A phenylalanine in a loop, with one more just before it and another just past the next glycine, is the landmark of this site on the target, the TfoX N-terminal domain-containing protein from Acidobacteriota. The binder is a nanobody, and its three CDR loops close over that aromatic cluster.

Target sequence: MKQKRSSPPKLPATSEQMKAWSAALAGEAGGWPQIKTRGFFGFTALYRNDRIFALLPRTRGMETANSLAFKLESAAASVRRRLEKDARIGSTQMQNARWFTFELSSDGDLHDALGWLSMAYEAAGKTTKSS
Starting binder sequence: QVQLQESGGGLVQAGGSLRLSCAKSGRTYGILADGWFRQAPGKEREFVAAISWFGGSTNYADSVKGRFTILRDKGMNTAYLQMNSLEPEDTAVYYCAAYGEKSLDLDVPDFWGQGTQVTVSS

Numbering is sequential along each chain. The landmark is target Phe41, between Phe40 and Phe43. Binder Ala33, Ala50, Ser52 and Leu106 pack against it, and the Ser57 side chain hydrogen-bonds to its backbone. Nearby, binder Phe54 fills a greasy patch of target Leu55, Ala69, Met94 and Trp99, while binder Glu101 pairs with target Lys71 and Arg98. Both the structures and the effects on binding are computed, judged from how a structure prediction model rates the interface; nothing here has been measured.

### Y29D, F54L, S57F

When Y29D (CDR1), F54L and S57F (both CDR2) are introduced into the parent sequence, binding to the target is predicted to decline. Tyr29 had packed on target Asn96, Phe54 on the greasy patch, and Ser57 had held the Phe41 backbone. The model finds no settled placement for the new side chains. Phe57 is a plausible culprit, being far bulkier than serine and unable to hydrogen-bond through its side chain, but the three mutations are not separated. The parent sequence stays.

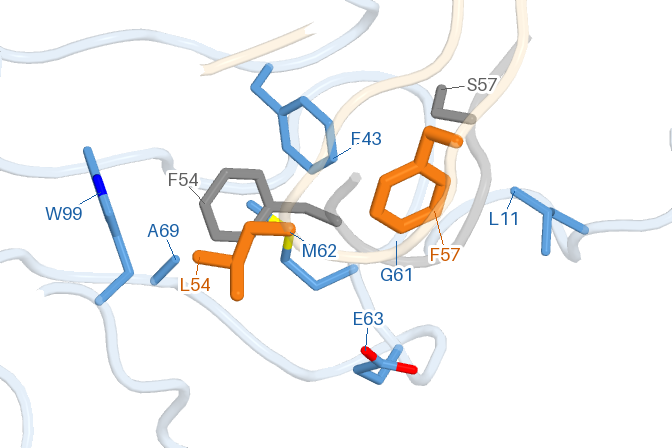
Close-up of F54L and S57F, with the old side chains gray, the new ones orange, and target Leu11, Phe43, Gly61, Met62, Glu63, Ala69 and Trp99 in blue. The close-ups each come from a single predicted structure, whose polar contacts are dashed; the text follows the consensus of the predictions, so the two can differ.

### L32W, G56E, S57L

Under L32W (CDR1), G56E and S57L (both CDR2), predicted binding to the target is worse. Leu32 had packed on target Phe40 and Trp99, Gly56 had no steady contact, and Ser57 held the Phe41 backbone. Again no reliable placement emerges for the variant. Tryptophan is much larger than leucine, so crowding at position 32 may contribute. The parent sequence is unchanged.

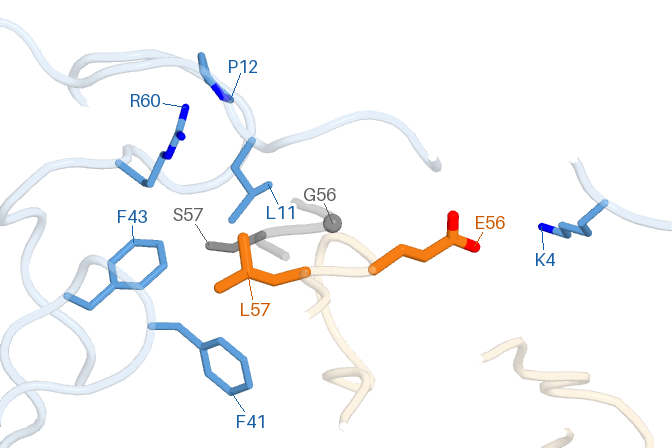
Close-up of S57L and G56E, with target Lys4, Leu11, Pro12, Phe41, Phe43 and Arg60.

### S103R

For the binder in complex with the target, the S103R variant, a single CDR3 mutation, is predicted to be an affinity-enhancing change. Ser103 only grazed target Tyr47. In the new model the backbone of Arg103 hydrogen-bonds to target Arg38, and the backbone of Glu101 gains a hydrogen bond to Tyr47. These are backbone contacts, so they do not show what the arginine side chain itself contributes. S103R joins the parent sequence.

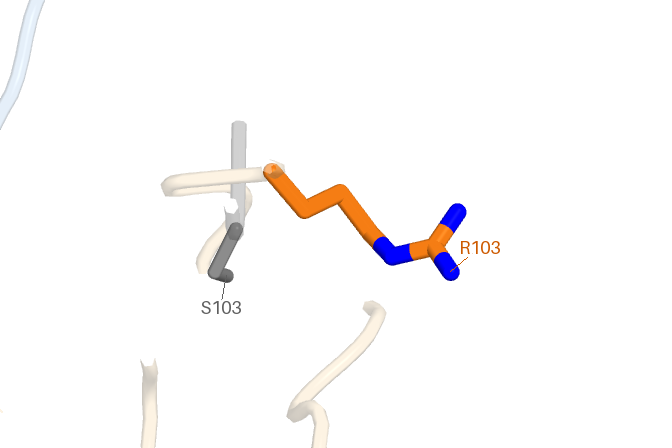
Close-up of S103R, with no target residue close enough to be drawn.

### G30S, S52L, S57T

With G30S (CDR1), S52L and S57T (both CDR2), the binder may well bind the target just as before, by the model's estimate. Ser30 merely grazes target Asn96, where glycine had no steady contact. Leu52 keeps Phe41 and adds Phe43. Thr57 keeps Phe41, adds Leu11 and Arg60, and its side chain hydrogen-bonds to the Gly61 backbone. The contacts do not explain why these additions bring no predicted gain. The parent sequence stays as it was.

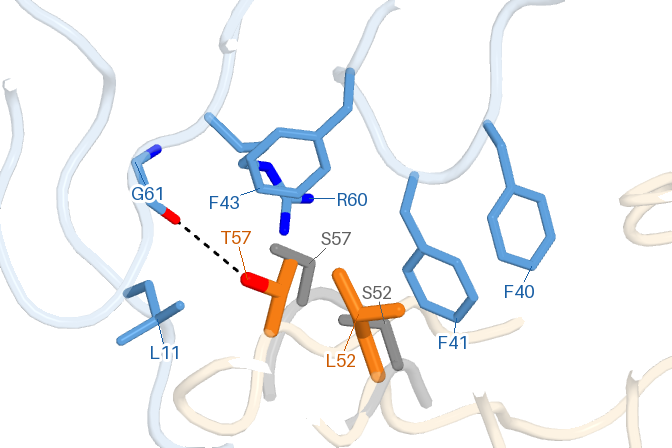
Close-up of S57T and S52L, with target Leu11, Phe40, Phe41, Phe43, Arg60 and Gly61.

### Y29D, F54I, S57T

When Y29D, F54I and S57T are introduced into the parent sequence, binding to the target is expected to decline. Asp29 replaces tyrosine's packing on target Asn96 with a backbone hydrogen bond. Ile54 keeps Leu55 and Trp99 and reaches Met62 and Thr92, but gives up Phe43, Ala69 and Met94. Thr57 packs on Arg60 instead of Phe41, and binder Asn59 also leaves Phe41. Thinner cover over that phenylalanine may be the cost. The parent sequence is kept.

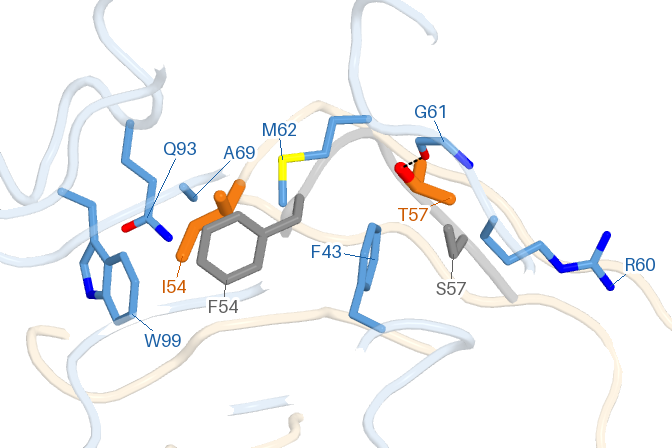
Close-up of F54I and S57T, with target Phe43, Arg60, Gly61, Met62, Ala69, Gln93 and Trp99.

### G55I, E101W, L104M

Under G55I (CDR2), E101W and L104M (both CDR3), predicted binding to the target is far worse. Gly55 had only brushed target Leu11, and Leu104 had packed on Phe40 and Tyr47. Glu101 had done more: a salt bridge with Lys71, a hydrogen bond to Trp99, packing on Ile52 and a backbone hydrogen bond to Tyr47. None of the replacements is placed reliably. Tryptophan carries no negative charge for Lys71, which probably hurts, though the mutations came together. The parent sequence remains.

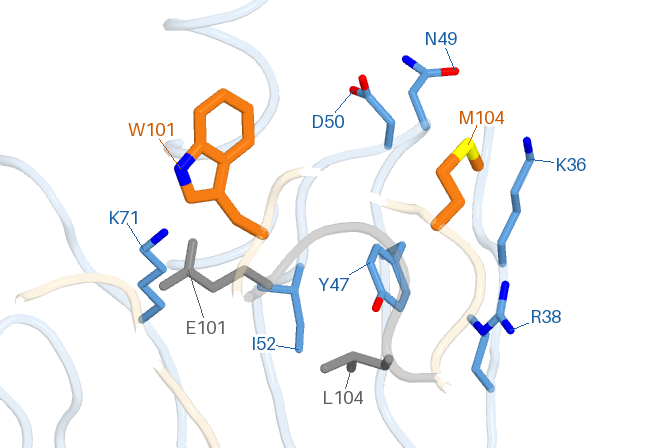
Close-up of E101W and L104M, the variant laid onto the earlier design's pose, with target Lys36, Arg38, Tyr47, Asn49, Asp50, Ile52 and Lys71.

### T28Q, L32D, F54I, D105E

For the binder in complex with the target, the variant with T28Q and L32D (CDR1), F54I (CDR2) and D105E (CDR3) is predicted to be a strongly affinity-reducing change. Thr28 had hydrogen-bonded to target Gln95, Leu32 had brushed Phe40, Ile52, Met94 and Trp99, and Phe54 had filled the greasy patch; Asp105 had no steady contact. The new arrangement is unresolved. A charged aspartate among those greasy neighbors of Leu32 is a likely penalty, but not an isolated one. The parent sequence stands.

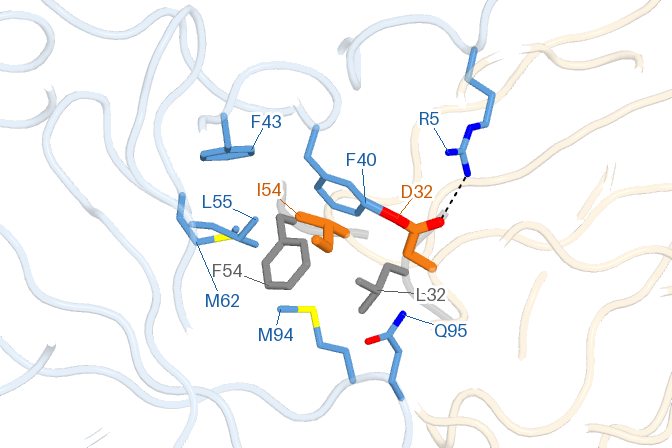
Close-up of F54I and L32D, with target Arg5, Phe40, Phe43, Leu55, Met62, Met94 and Gln95.

### Y29D, D34T, S57I, D107G

With Y29D and D34T (CDR1), S57I (CDR2) and D107G (CDR3), the binder may well bind the target more avidly, the model suggests. Asp29 gives up packing on target Asn96 for a salt bridge with Arg98. Ile57 keeps Phe41 and adds Phe43 and Arg60, while Phe54 loses Met94. Positions 34 and 107 have no steady contact before or after. The new charge pair and the larger greasy surface are reasonable explanations, though neither is tested alone. All four mutations enter the parent sequence.

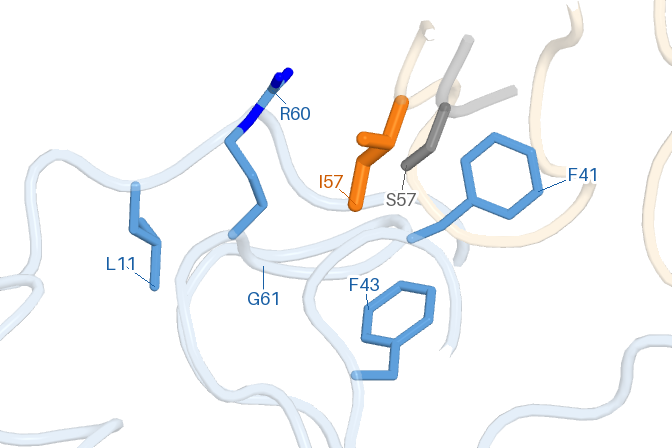
Close-up of S57I, with target Leu11, Phe41, Phe43, Arg60 and Gly61.

### A33L

When A33L (CDR1) is introduced into the parent sequence, binding to the target is predicted to decline sharply. Ala33 packs on target Phe40 and Phe41, and the model cannot settle on a placement for leucine. With only one mutation made, the loss belongs to it; the likely reason is that the larger side chain does not fit where alanine does. Alanine stays in the parent sequence.

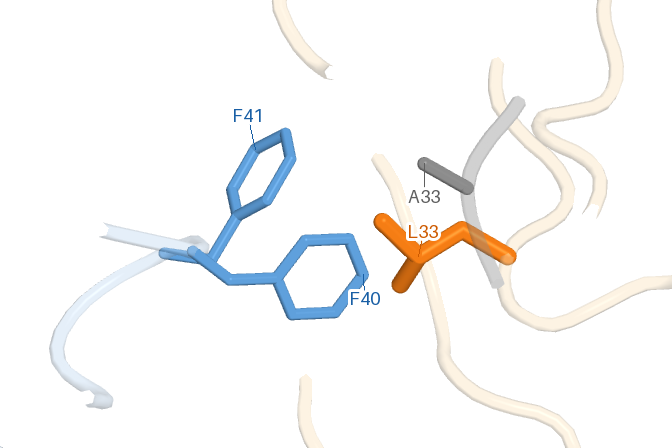
Close-up of A33L, with target Phe40 and Phe41.

### S52L

Under S52L (CDR2), made alone this time, predicted binding to the target is worse. Leu52 keeps serine's packing on target Phe41 and adds Phe40, yet neighboring Ile57 loses Arg60. The bulkier leucine may disturb its surroundings more than its own contact repays. The parent sequence keeps Ser52.

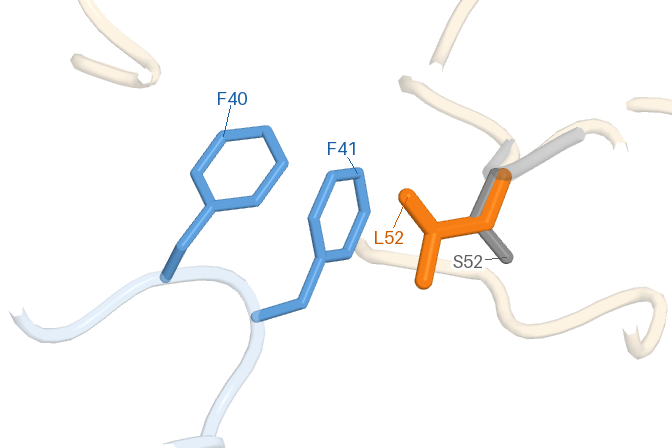
Close-up of S52L, the old binder laid onto the new pose, with target Phe40 and Phe41.

### K102Y

For the binder in complex with the target, the K102Y variant (CDR3) is predicted to be an affinity-reducing change. Lys102 only skims target Tyr47, whereas Tyr102 packs on Asp50 and the whole pose shifts. Binder Phe54 gains Phe40 and Phe41 but leaves Ala69 and Thr92, and Ala50 leaves Phe41. Tyrosine has no positive charge to offer Asp50, which may be part of the cost. Lys102 remains in the parent sequence.

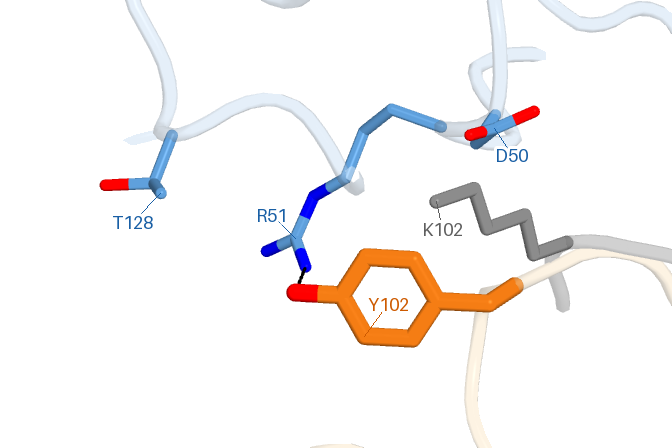
Close-up of K102Y, with target Asp50, Arg51 and Thr128.

### D29W, I51V, I57L, L104F

With D29W (CDR1), I51V and I57L (CDR2) and L104F (CDR3), the binder may well bind the target less avidly, by prediction. Trp29 packs on target Arg98 but cannot keep aspartate's salt bridge, a plausible loss. Val51 still skims Phe41, as isoleucine did. Leu57 keeps Phe41 and Arg60 but drops Phe43, and Phe104 keeps Phe40 while trading Tyr47 for Phe41. The pose shifts too: binder Phe54 gains Phe40 but leaves Ala69 and Thr92, and Ala50 leaves Phe41. The parent sequence is retained.

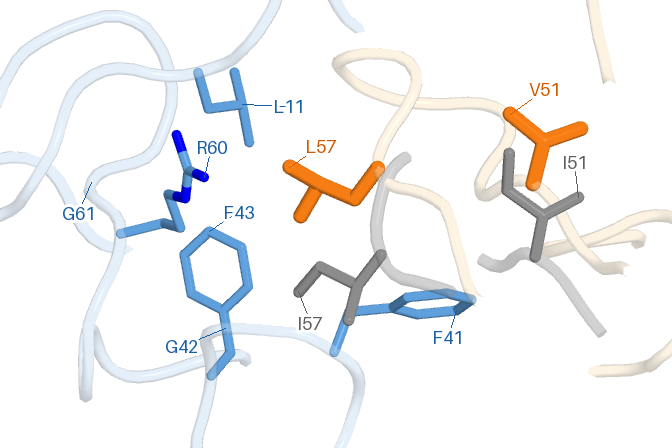
Close-up of I57L and I51V, with target Leu11, Phe41, Gly42, Phe43, Arg60 and Gly61.

### L32R, I51P, F54Y, N59K

When L32R (CDR1), I51P, F54Y and N59K (all CDR2) are introduced into the parent sequence, binding to the target is predicted to fall a long way. Leu32 had packed on target Trp99, Ile51 had skimmed Phe41, Asn59 had packed on Phe41, and Phe54 had covered Phe43, Leu55, Met62, Ala69, Thr92 and Trp99. No trustworthy arrangement replaces them. A charged arginine is a poor match for leucine's greasy setting, but four mutations share the result. The parent sequence holds.

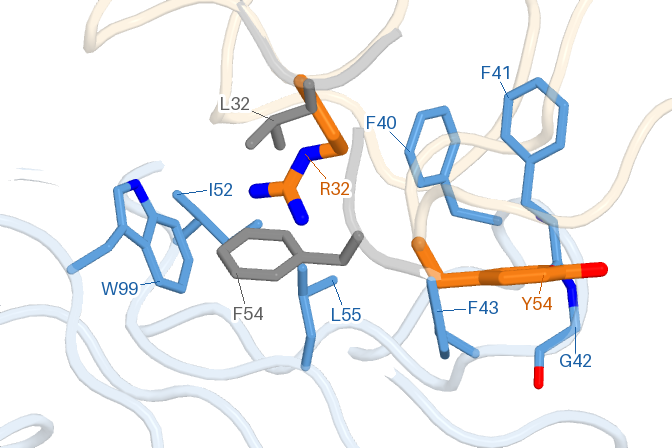
Close-up of F54Y and L32R, the variant laid onto the earlier design's pose, with target Phe40, Phe41, Gly42, Phe43, Ile52, Leu55 and Trp99.

### D29S, I57S, K102D, L104S

Under D29S (CDR1), I57S (CDR2), K102D and L104S (both CDR3), predicted binding to the target is far worse. Ser29 only grazes target Asn96 and Arg98, losing the salt bridge. Ser57 keeps Phe43 but not Phe41 or Arg60. Asp102 touches Asp50 and Lys71 lightly, and Ser104 barely reaches Arg38 and Tyr47. As the pose shifts, Tyr99 gains Phe41, Glu101 pairs with Arg98 and Leu106 gains Phe40, but Ser52 leaves Phe41 and Phe54 leaves Thr92 and Trp99. The small, polar serines probably give up too much greasy surface. The parent sequence stays.

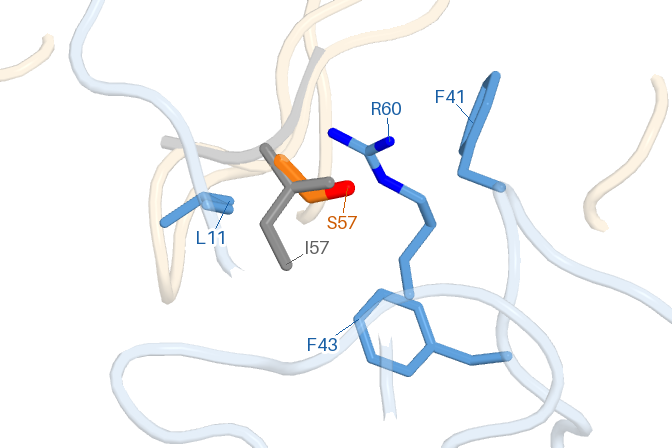
Close-up of I57S, the old binder laid onto the new pose, with target Leu11, Phe41, Phe43 and Arg60.

### D29Q, L32I, G55N, L106I

For the binder in complex with the target, the variant with D29Q and L32I (CDR1), G55N (CDR2) and L106I (CDR3) is predicted to be a strongly affinity-reducing change. Gln29 packs on target Arg98 but, being neutral, cannot form the salt bridge. Ile32 swaps Trp99 for Phe40. Asn55 packs on Leu11, Phe43 and Met62, where glycine only grazed Gly61, Met62 and Glu63. Ile106 still packs on Phe41. Elsewhere, Phe54 leaves Thr92 and the Arg103 backbone loses Arg38. These changes hardly account for so large a drop. The parent sequence is untouched.

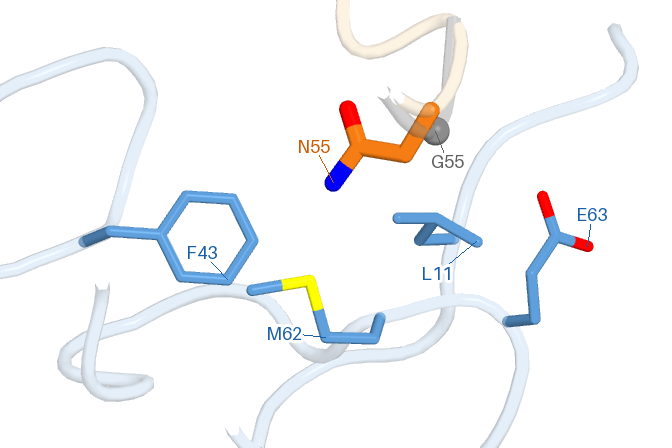
Close-up of G55N, the old binder laid onto the new pose, with target Leu11, Phe43, Met62 and Glu63.

### S52L, F54I, I57T

With S52L, F54I and I57T, all in CDR2, the binder may well bind the target more avidly, according to the model. Leu52 packs on target Phe43 and Leu55, contacts that Phe54 had held, instead of serine's Phe41. Ile54 keeps Ala69 and Trp99, gains Met94 and Thr101, and gives up Met62 and Thr92. Thr57 keeps Phe41, Phe43 and Arg60, and its side chain adds a hydrogen bond to the Gly61 backbone. The pose shifts, the Thr58 backbone hydrogen-bonds to Arg60, and Glu101 loses its hydrogen bond to Trp99. The smaller Ile54 may make room for Leu52, so the three are best read as a set. They enter the parent sequence together.

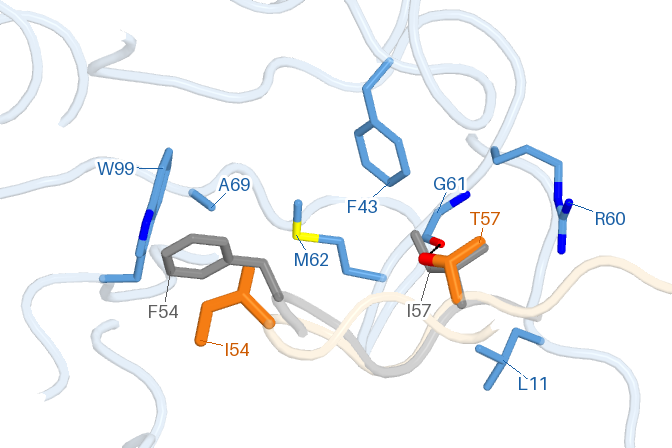
Close-up of F54I and I57T, the old binder laid onto the new pose, with target Leu11, Phe43, Arg60, Gly61, Met62, Ala69 and Trp99.

### G30S, L52M, T57S, G107L

When G30S (CDR1), L52M and T57S (CDR2) and G107L (CDR3) are introduced into the parent sequence, binding to the target is predicted to decline. Met52 keeps target Phe43 and Leu55 and adds Phe40 and Phe41, and Ala33 gains Phe40. Ser57, however, retains only Phe43, losing Phe41, Arg60 and the hydrogen bond to Gly61. Positions 30 and 107 make no steady contact either way. Serine's smaller surface at 57 is a likely weakness, though not an isolated one. The parent sequence stays.

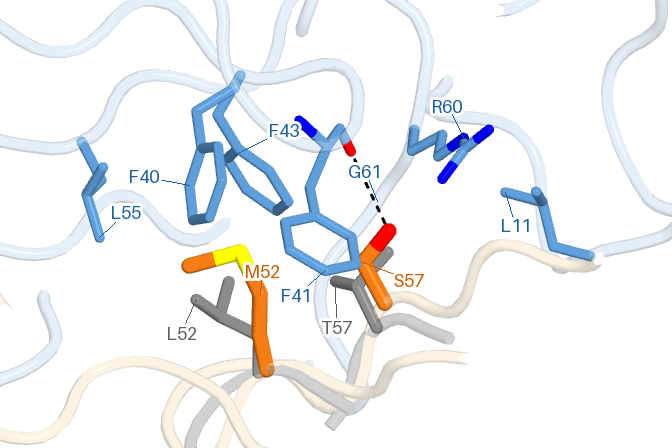
Close-up of T57S and L52M, with target Leu11, Phe40, Phe41, Phe43, Leu55, Arg60 and Gly61.

### D29S, T57F, K102G

Under D29S (CDR1), T57F (CDR2) and K102G (CDR3), predicted binding to the target is far worse. In this parent sequence Asp29 only grazes target Arg98, and Lys102 lightly touches Arg38, Tyr47 and Asp50. Thr57 is busier, packing on Phe41, Phe43 and Arg60 and hydrogen-bonding to the Gly61 backbone. The variant has no dependable placement. Phenylalanine's side chain cannot make that hydrogen bond, a probable part of the loss. The parent sequence is kept.

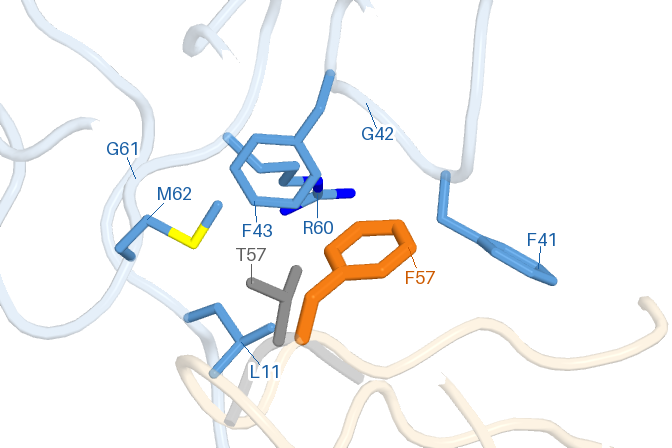
Close-up of T57F, with target Leu11, Phe41, Gly42, Phe43, Arg60, Gly61 and Met62.

### The final design

The best design is therefore the parent sequence that came out of S52L, F54I and I57T, built on S103R and on Y29D, D34T and D107G. Its predicted binding is far better than the starting design's, and the model places its interface with confidence.

Final binder sequence: QVQLQESGGGLVQAGGSLRLSCAKSGRTDGILATGWFRQAPGKEREFVAAILWIGGTTNYADSVKGRFTILRDKGMNTAYLQMNSLEPEDTAVYYCAAYGEKRLDLGVPDFWGQGTQVTVSS

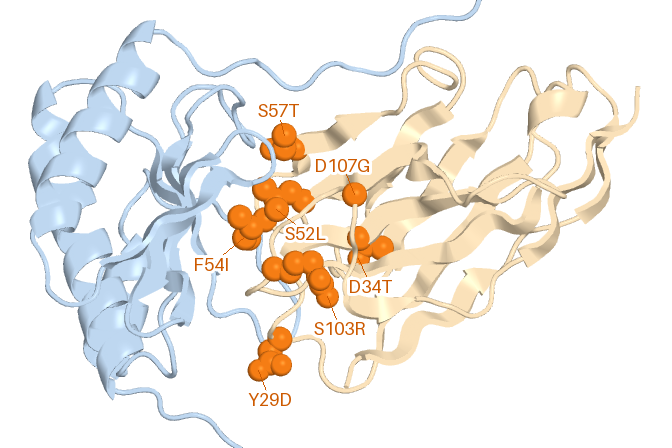
The whole final complex, target pale blue and binder pale orange, with the side chains that differ from the start as orange spheres.

### What this target wants from a binder

The predictions favor a greasy CDR2 surface against the target's phenylalanines, with a few well-placed polar contacts around it. Positions 52, 54 and 57 work as a group. Leu52 is predicted to hurt when added alone beside Phe54 and Ile57, yet it belongs to the best set with Ile54 and Thr57. Ile54 also appears in two weaker combinations without Leu52, so its value seems to depend on its neighbors. At 57, threonine suits the final setting, offering both greasy contact and a hydrogen bond, and isoleucine served well before it; phenylalanine and leucine appear only in losing combinations.

In CDR1, the predictions clearly favor a small alanine at 33, facing target Phe40 and Phe41. Leucine at 32 is the safer choice, since tryptophan, aspartate, arginine and isoleucine all sit in losing combinations. Aspartate at 29 can pair with target Arg98, but its record is mixed and it was never tested alone.

In CDR3, arginine at 103 is favored on its own evidence, and lysine at 102 is favored over tyrosine. Glutamate at 101 suits target Lys71, and leucine at 104 suits Phe40 and Tyr47; their replacements fared worse, though always in company. What to avoid, on these predictions, is bulk at 33, charge at 32, and any CDR2 change judged by its contact list alone, because added contacts often brought no predicted gain.